Engineer: The target is a restriction endonuclease from Nostoc.

Target sequence: MNNIEYASQVLLELRSRTQLAKLPVVIATLRRISPYVFEELVLTCCFEQGWQIQRNFRYTCDGGIDGRVLILGKLYVIQVKRYADYISPKHIKDFVCCIEGEGANGGFFVHTGITGQLSKQLIRRPDKIILVSGQKLVNFVLGKQLKIVGITIPVKTVNSYQ

Starting nanobody: QVQLVETGGGLVQAGGSLRLSCAASGSTSRIYSMGWFRQAPGKEREFVATILWSIGRTYYADSVKGRFTISRDNGKNMVYLQMHSLKPEDTAIYYCAAAKAAALYDPDGYSYWGQGTQVTVSS

Predicted starting complex, target first:
């Protein structure tokens, strides 16, 4: 079973029962799967939002980008951190460099840890860096629509080839 | 191993309605998404609608939105496509498809396909 299928099966399991959808259970599950499966799981959740996923890119920023998505034609980069630990201001500054280096409109910082208050304060433009952690990460994993400042994301239509 | 069998196709006049059914059998507990595609003569297979199995979220092609509804039986082995306000351009073979991973509009993301059922809409 490849990582994409395995990530989808993890999502099916987490969504199968209400007790498995609780924050501690979801976070523990995300911390137990491999980093590569977690990256694919995040990309699957992005796909469910209706976003166009880009795989198989070589990234120019210190290995800090785990995915790319197009939302309404605009590029966003994704960084995924499968840590129990505190997210530092350096993590945020490094991610800003990745966003700028890729010419992206913004980025998703997805993590299973705790975002420190100083790290939150470094995020001056919430529409550029979108934190996905805690209950927001759980809701995202459960397939709920992610509300993003400055972006309305339609749950609908894919055109035919014509 | 998943087998899909479509039923409910037929001839209908423009403005009419049809309901397509897809029966899934085999190893269905791992299905992540199911959908409907269609293929008219001389054209490529095109996306019609899909439903994500675990969350029930539905997605539609622009050409059918507001007229077609995809749904799933609570028993988890049946998927339906309710079609209203049918037009001659809806004439096609309709295929049920299933995937073990998230797949929406891309037919290459679906691993299991039914044999198809013909829908013909006369003017």
């Amino acid at each position: 079973m490849n990582n994409i299928e395995y990530a989808s099966q993890v999502l099916l399991e987490l969504r199968s029962r209400t007790q498995l959808a609780k924050l501690p259970v979801v976070i523990a599950t995300l911390r137990r799967i491999s980093p590569y499966v977690f990256e694919e799981l995040v990309l699957t959740c992005c796909f469910e939002q209706g976003w166009q996923i880009q795989r198989n890119f070589r990234y120019t920023c210190d290995g800090g980008i785990d995915g790319r998505v197009l939302i309404l034609g605009k590029l966003y980069v994704i960084q995924v951190k499968r840590y129990a630990d505190y997210i530092s201001p350096k993590h945020i500054k490094d991610f800003v460099c990745c966003i700028e280096g890729e010419g992206a409109n913004g980025g998703f910082f997805v993590h299973t840890g705790i975002t420190g208050q100083l790290s939150k304060q470094l995020i001056r433009r919430p529409d550029k860096i979108i934190l996905v952690s805690g209950q927001k990460l759980v809701n995202f994993v459960l397939g709920k629509q992610l509300k993003i400042v400055g972006i309305t994301i339609p749950v609908k239509t894919v055109n035919s080839y014509q | 191993q998943v087998q899909l069998v479509e039923t409910g196709g037929g001839l209908v006049q423009a403005g009419g309605s049809l309901r397509l059914s897809c029966a899934a059998s085999g190893s269905t507990s791992r299905i992540y998404s199911m959908g409907w595609f269609r293929q008219a003569p001389g054209k490529e297979r095109e996306f019609v609608a899909t439903i994500l199995w675990s969350i029930g979220r539905t997605y539609y092609a622009d050409s059918v939105k507001g007229r077609f509804t995809i749904s799933r039986d609570n028993g988890k082995n049946m998927v339906y496509l309710q079609m209203h306000s049918l037009k001659p351009e809806d004439t096609a073979i309709y295929y049920c498809a299933a995937a073990k991973a998230a797949a929406l509009y891309d037919p290459d993301g679906y691993s299991y396909w039914g044999q198809g059922t013909q829908v013909t809409v006369s003017s």

None of these binders has been made or tested; all structures and outcomes are predictions.

With L52→K/Y105→F, would you expect a stronger or weaker binder?

Analyst: Much weaker, by prediction. Binder L52 in CDR2 rests against target E48, and Y105 in CDR3 against target V158. The variant cannot be placed reliably on the target, so neither edit can be singled out.

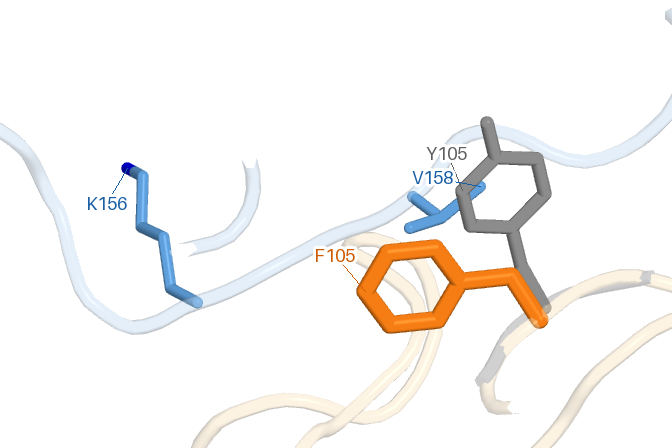
Y105→F overlaid on the earlier pose, with the old side chain gray, the new one orange, and target K156 and V158 blue. Only one of the repeated predictions is pictured each time, with dashes for its possible hydrogen bonds; the text goes by what most predictions agree on, which may be fewer bonds.

Engineer: Does A101→S/A103→H in CDR3 leave affinity intact?

Analyst: Yes, predicted affinity holds. Serine keeps alanine's contacts with target I4 and E5, while histidine gives up a faint touch on target F47. Elsewhere, gains such as a salt bridge from binder K100 to target E5 may offset binder Y32 losing target L11 and R15. The starting design stays.

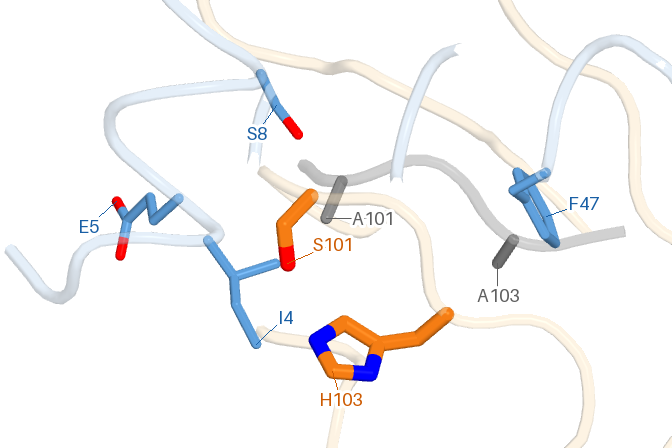
A101→S/A103→H beside target I4, E5, S8 and F47.

Engineer: Summarise the binding consequence of Y59→N/K100→E.

Analyst: Reduced binding is predicted. Binder Y59 in CDR2 hydrogen-bonds to the backbone of target E48, whereas the shorter asparagine only grazes target F47, and the pose moves. Binder E100 keeps the backbone bond to target Q9 but may repel target E5. Either edit could be responsible.

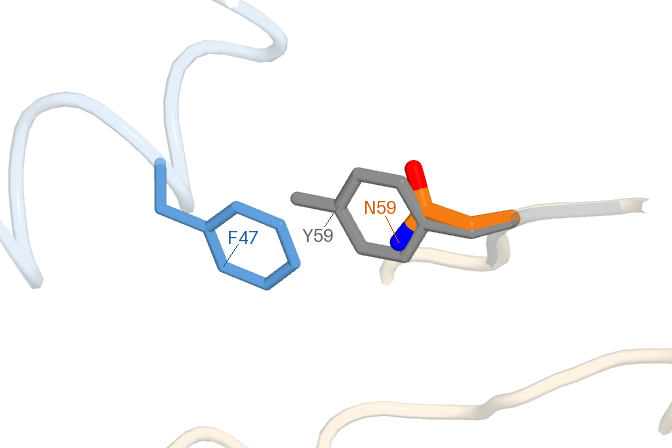
Y59→N near target F47, with the old binder overlaid on the new pose.

Engineer: Would I55→V make a stronger or weaker binder?

Analyst: Neither; modelled binding is comparable. Both branched side chains lie against target R15 from CDR2, so isoleucine's extra carbon seems dispensable. The pose shifts and binder R30 loses a hydrogen bond to target Q9 at no apparent cost. The edit is not kept.

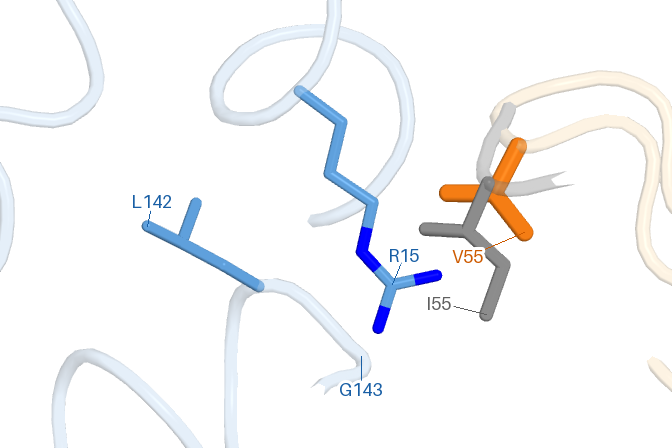
I55→V with target R15, L142 and G143.

Engineer: Does affinity survive Y32→K?

Analyst: No, predicted affinity drops sharply. Binder Y32 in CDR1 nestles among target S8, L11, L12 and T44 and hydrogen-bonds to target R15 and E48. With lysine, no dependable binding arrangement emerges. A flexible, charged chain probably cannot replace a ring tipped with a hydroxyl.

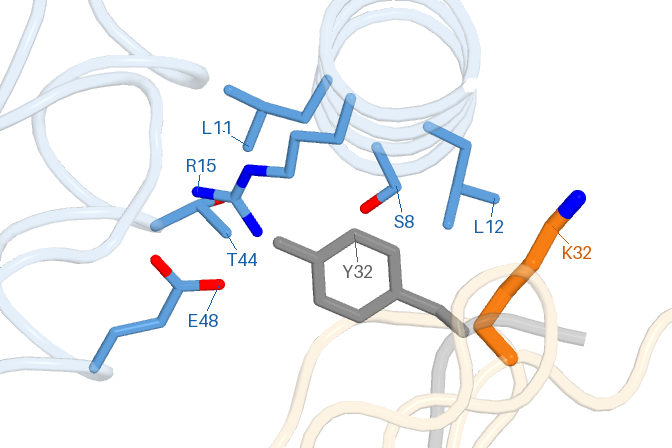
Y32→K among target S8, L11, L12, R15, T44 and E48.

Engineer: What is the binding consequence of L52→H?

Analyst: Enhanced binding is predicted. Leucine merely leans on target E48, while histidine hydrogen-bonds to it and meets target F47. A polar ring plausibly suits these neighbouring acidic and aromatic residues, outweighing contacts lost by binder R30 and Y32. This becomes the best design so far.

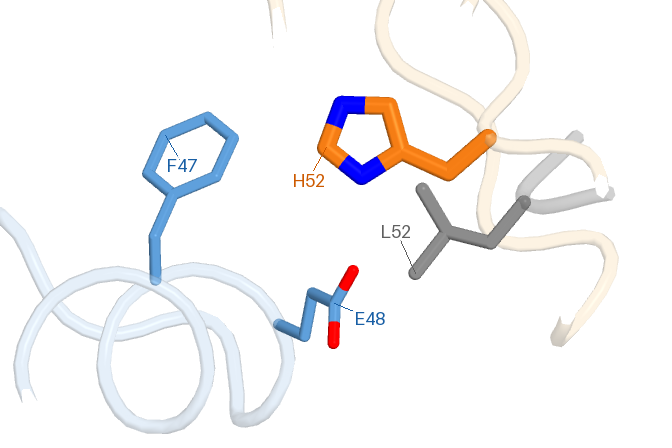
L52→H beside target F47 and E48.

Engineer: If I55→L/A102→S is added, is the result stronger or weaker?

Analyst: Weaker, as modelled. Binder L55 retains target R15 and E48 and adds G143, while S102 in CDR3 keeps the backbone hydrogen bond to target S8. Binder R57 even gains a bond to the backbone of target G143, so the contacts do not explain the decline.

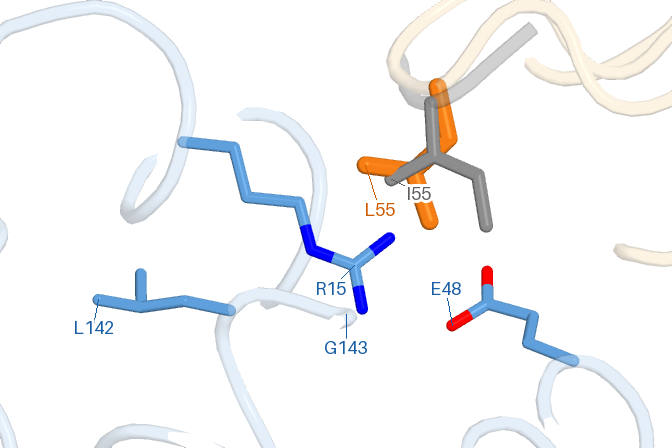
I55→L with target R15, E48, L142 and G143.

Engineer: Does A102→L preserve affinity?

Analyst: No, computed affinity falls steeply. Leucine keeps the backbone bond to target S8 and reaches target T44 and F47. However, hydrogen bonds from binder Y32 to target R15 and binder H52 to target E48 disappear. The added bulk may push neighbouring loops out of position.

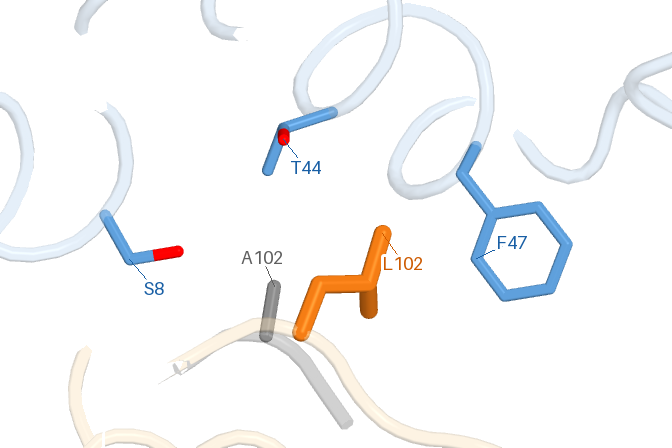
A102→L beside target S8, T44 and F47.

Engineer: Sum up what Y32→D/Y59→F does to binding.

Analyst: Greatly reduced binding is expected. Before the edits, binder Y32 bonds to target R15 and E48, and binder Y59 lies against target F47; afterwards the placement is too uncertain to assign contacts. A short acid near target E48 is a plausible problem, though the edits are not separated.

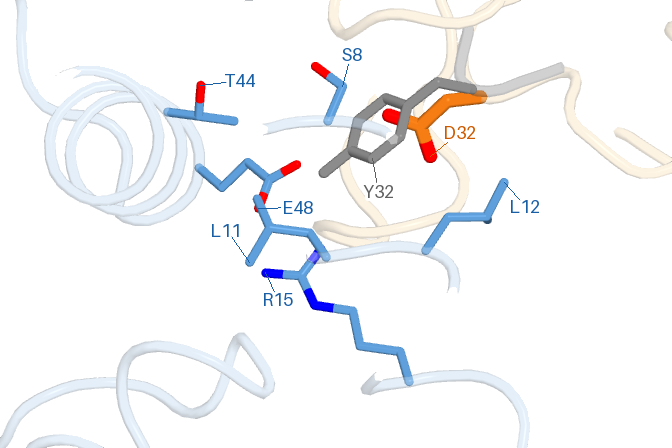
Y32→D overlaid on the earlier pose, among target S8, L11, L12, R15, T44 and E48.

Engineer: Would you call Y32→F/R57→P a stronger or weaker binder?

Analyst: Far weaker in the prediction, again without a trustworthy pose. Phenylalanine lacks the hydroxyl that bonds to target R15 and E48. Binder R57 only brushes the target around E48 and K156, but proline could distort CDR2. Both edits might contribute.

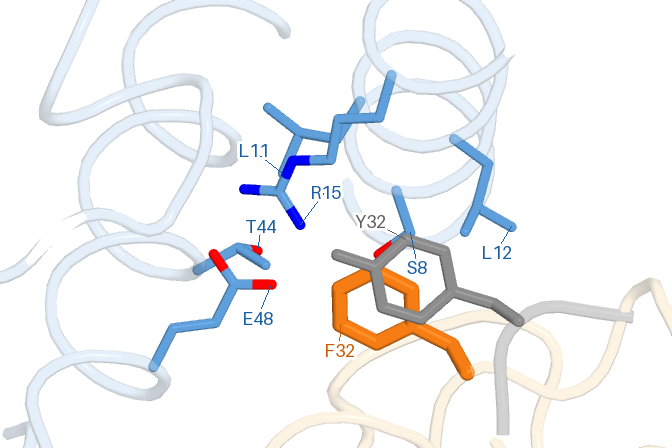
Y32→F among target S8, L11, L12, R15, T44 and E48.

Engineer: Does H52→V/L104→Y leave affinity unchanged?

Analyst: No, predicted affinity actually increases. Valine surrenders histidine's hydrogen bond to target E48 and hardly reaches the target. In CDR3, binder L104 contacts target F47 and Y161; tyrosine instead lies against F47 and E48 and hydrogen-bonds to the latter.

The pose shifts, binder R57 bonds to the backbone of target G143, and binder K100 forms a salt bridge with target E5. Valine may make room for tyrosine to take over histidine's role, but the credit belongs to the pair. Both enter the best design so far.

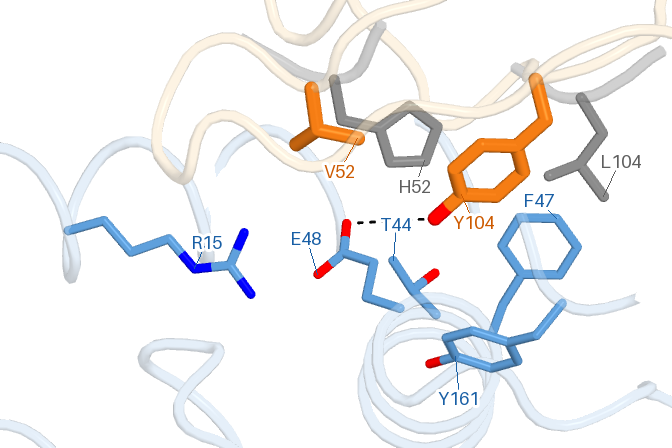
H52→V/L104→Y with target R15, T44, F47, E48 and Y161.

Engineer: Summarise the effect of V52→I/Y59→G on binding.

Analyst: Predicted binding is much reduced. Isoleucine reaches target F47 and E48 more fully than valine, but glycine removes the ring resting on F47. The pose moves, breaking hydrogen bonds from binder Y32 to target R15 and binder Y104 to target E48. Crowding, lost support or both could be the cause.

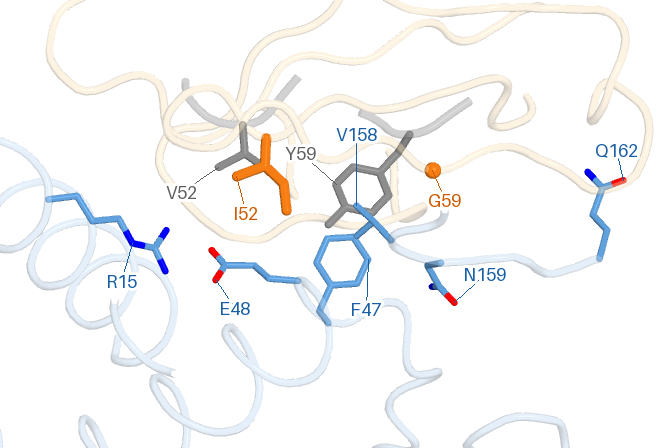
V52→I/Y59→G with target R15, F47, E48, V158, N159 and Q162.

Engineer: With I55→Y, is the binder stronger or weaker?

Analyst: Weaker, by prediction. Tyrosine keeps isoleucine's contacts with target R15, E48 and G143 and adds a hydrogen bond to E48. Nothing in those contacts accounts for the loss, so an extra bond is no guarantee of improvement.

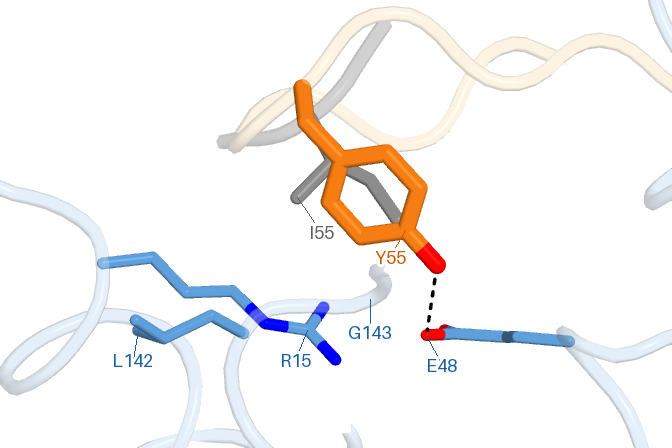
I55→Y beside target R15, E48, L142 and G143.

Engineer: Is affinity intact after K100→L?

Analyst: Yes, modelled affinity is about the same. Leucine loses the salt bridge to target E5 but still rests against it and keeps the backbone bond to target Q9. The positive charge therefore seems optional. The best design so far retains lysine.

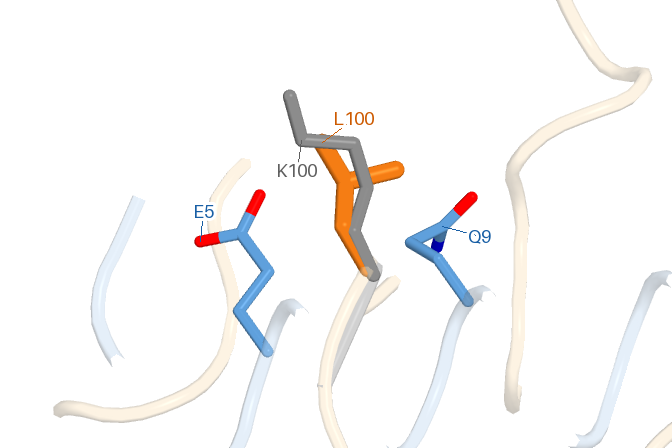
K100→L with target E5 and Q9.

Engineer: What does Y32→F/Y59→L mean for binding?

Analyst: A large reduction is predicted. Binder F32 still sits against target S8 and L11 and adds T44, but cannot make tyrosine's hydrogen bonds to R15 and E48. Binder L59 keeps contact with target F47. Bonds from binder R57 to target G143 and binder Y104 to target E48 also vanish. The missing hydroxyl at binder position 32 is a likely factor, although Y32→F never appears alone.

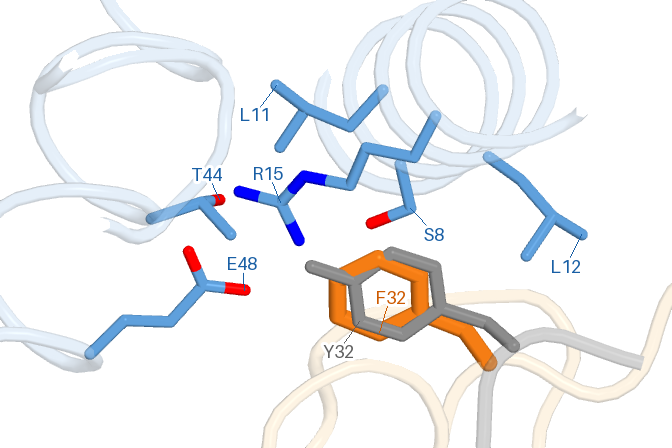
Y32→F beside target S8, L11, L12, R15, T44 and E48.

Engineer: Which design is best overall?

Analyst: The one carrying L52→V/L104→Y relative to the start. It is predicted to bind far better than the starting nanobody, with a confidently modelled interface.

Final sequence: QVQLVETGGGLVQAGGSLRLSCAASGSTSRIYSMGWFRQAPGKEREFVATIVWSIGRTYYADSVKGRFTISRDNGKNMVYLQMHSLKPEDTAIYYCAAAKAAAYYDPDGYSYWGQGTQVTVSS

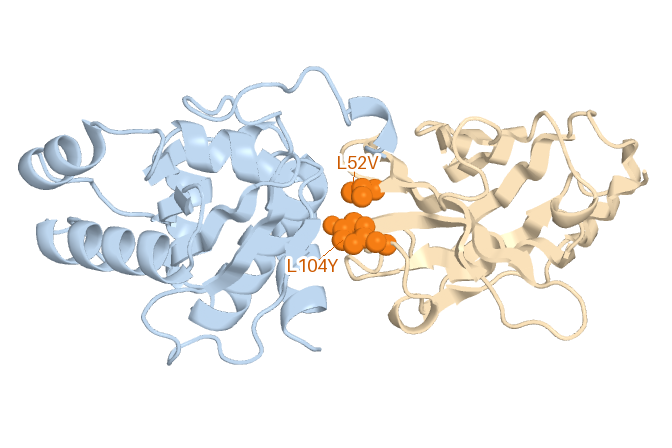
The final complex, with the target pale blue, the binder pale orange, and the side chains from L52→V/L104→Y as orange spheres.

Engineer: What does this target want from a binder?

Analyst: The predictions favor rings that both pack and hydrogen-bond on the helical surface around target R15, F47 and E48. Binder Y32 appears central, spanning target S8, L11, R15 and E48, and every variant replacing it fares far worse. Both improvements put a polar ring against target F47 with a bond to E48, through either binder H52 or binder Y104 paired with a small V52. Binder Y59 is best retained against target F47, though its replacements all come with other edits.

Along the target's first helix, the favored design uses backbone hydrogen bonds, from binder R30 and K100 to target Q9 and from binder A102 to target S8. Binder position 100 accepts lysine or leucine, while 102 does best as a small alanine. Against target R15, binder position 55 suits isoleucine or valine.

The predictions argue against bulk at binder positions 55 and 102, and against gaining extra packing at the expense of the hydrogen-bond network around target R15 and E48.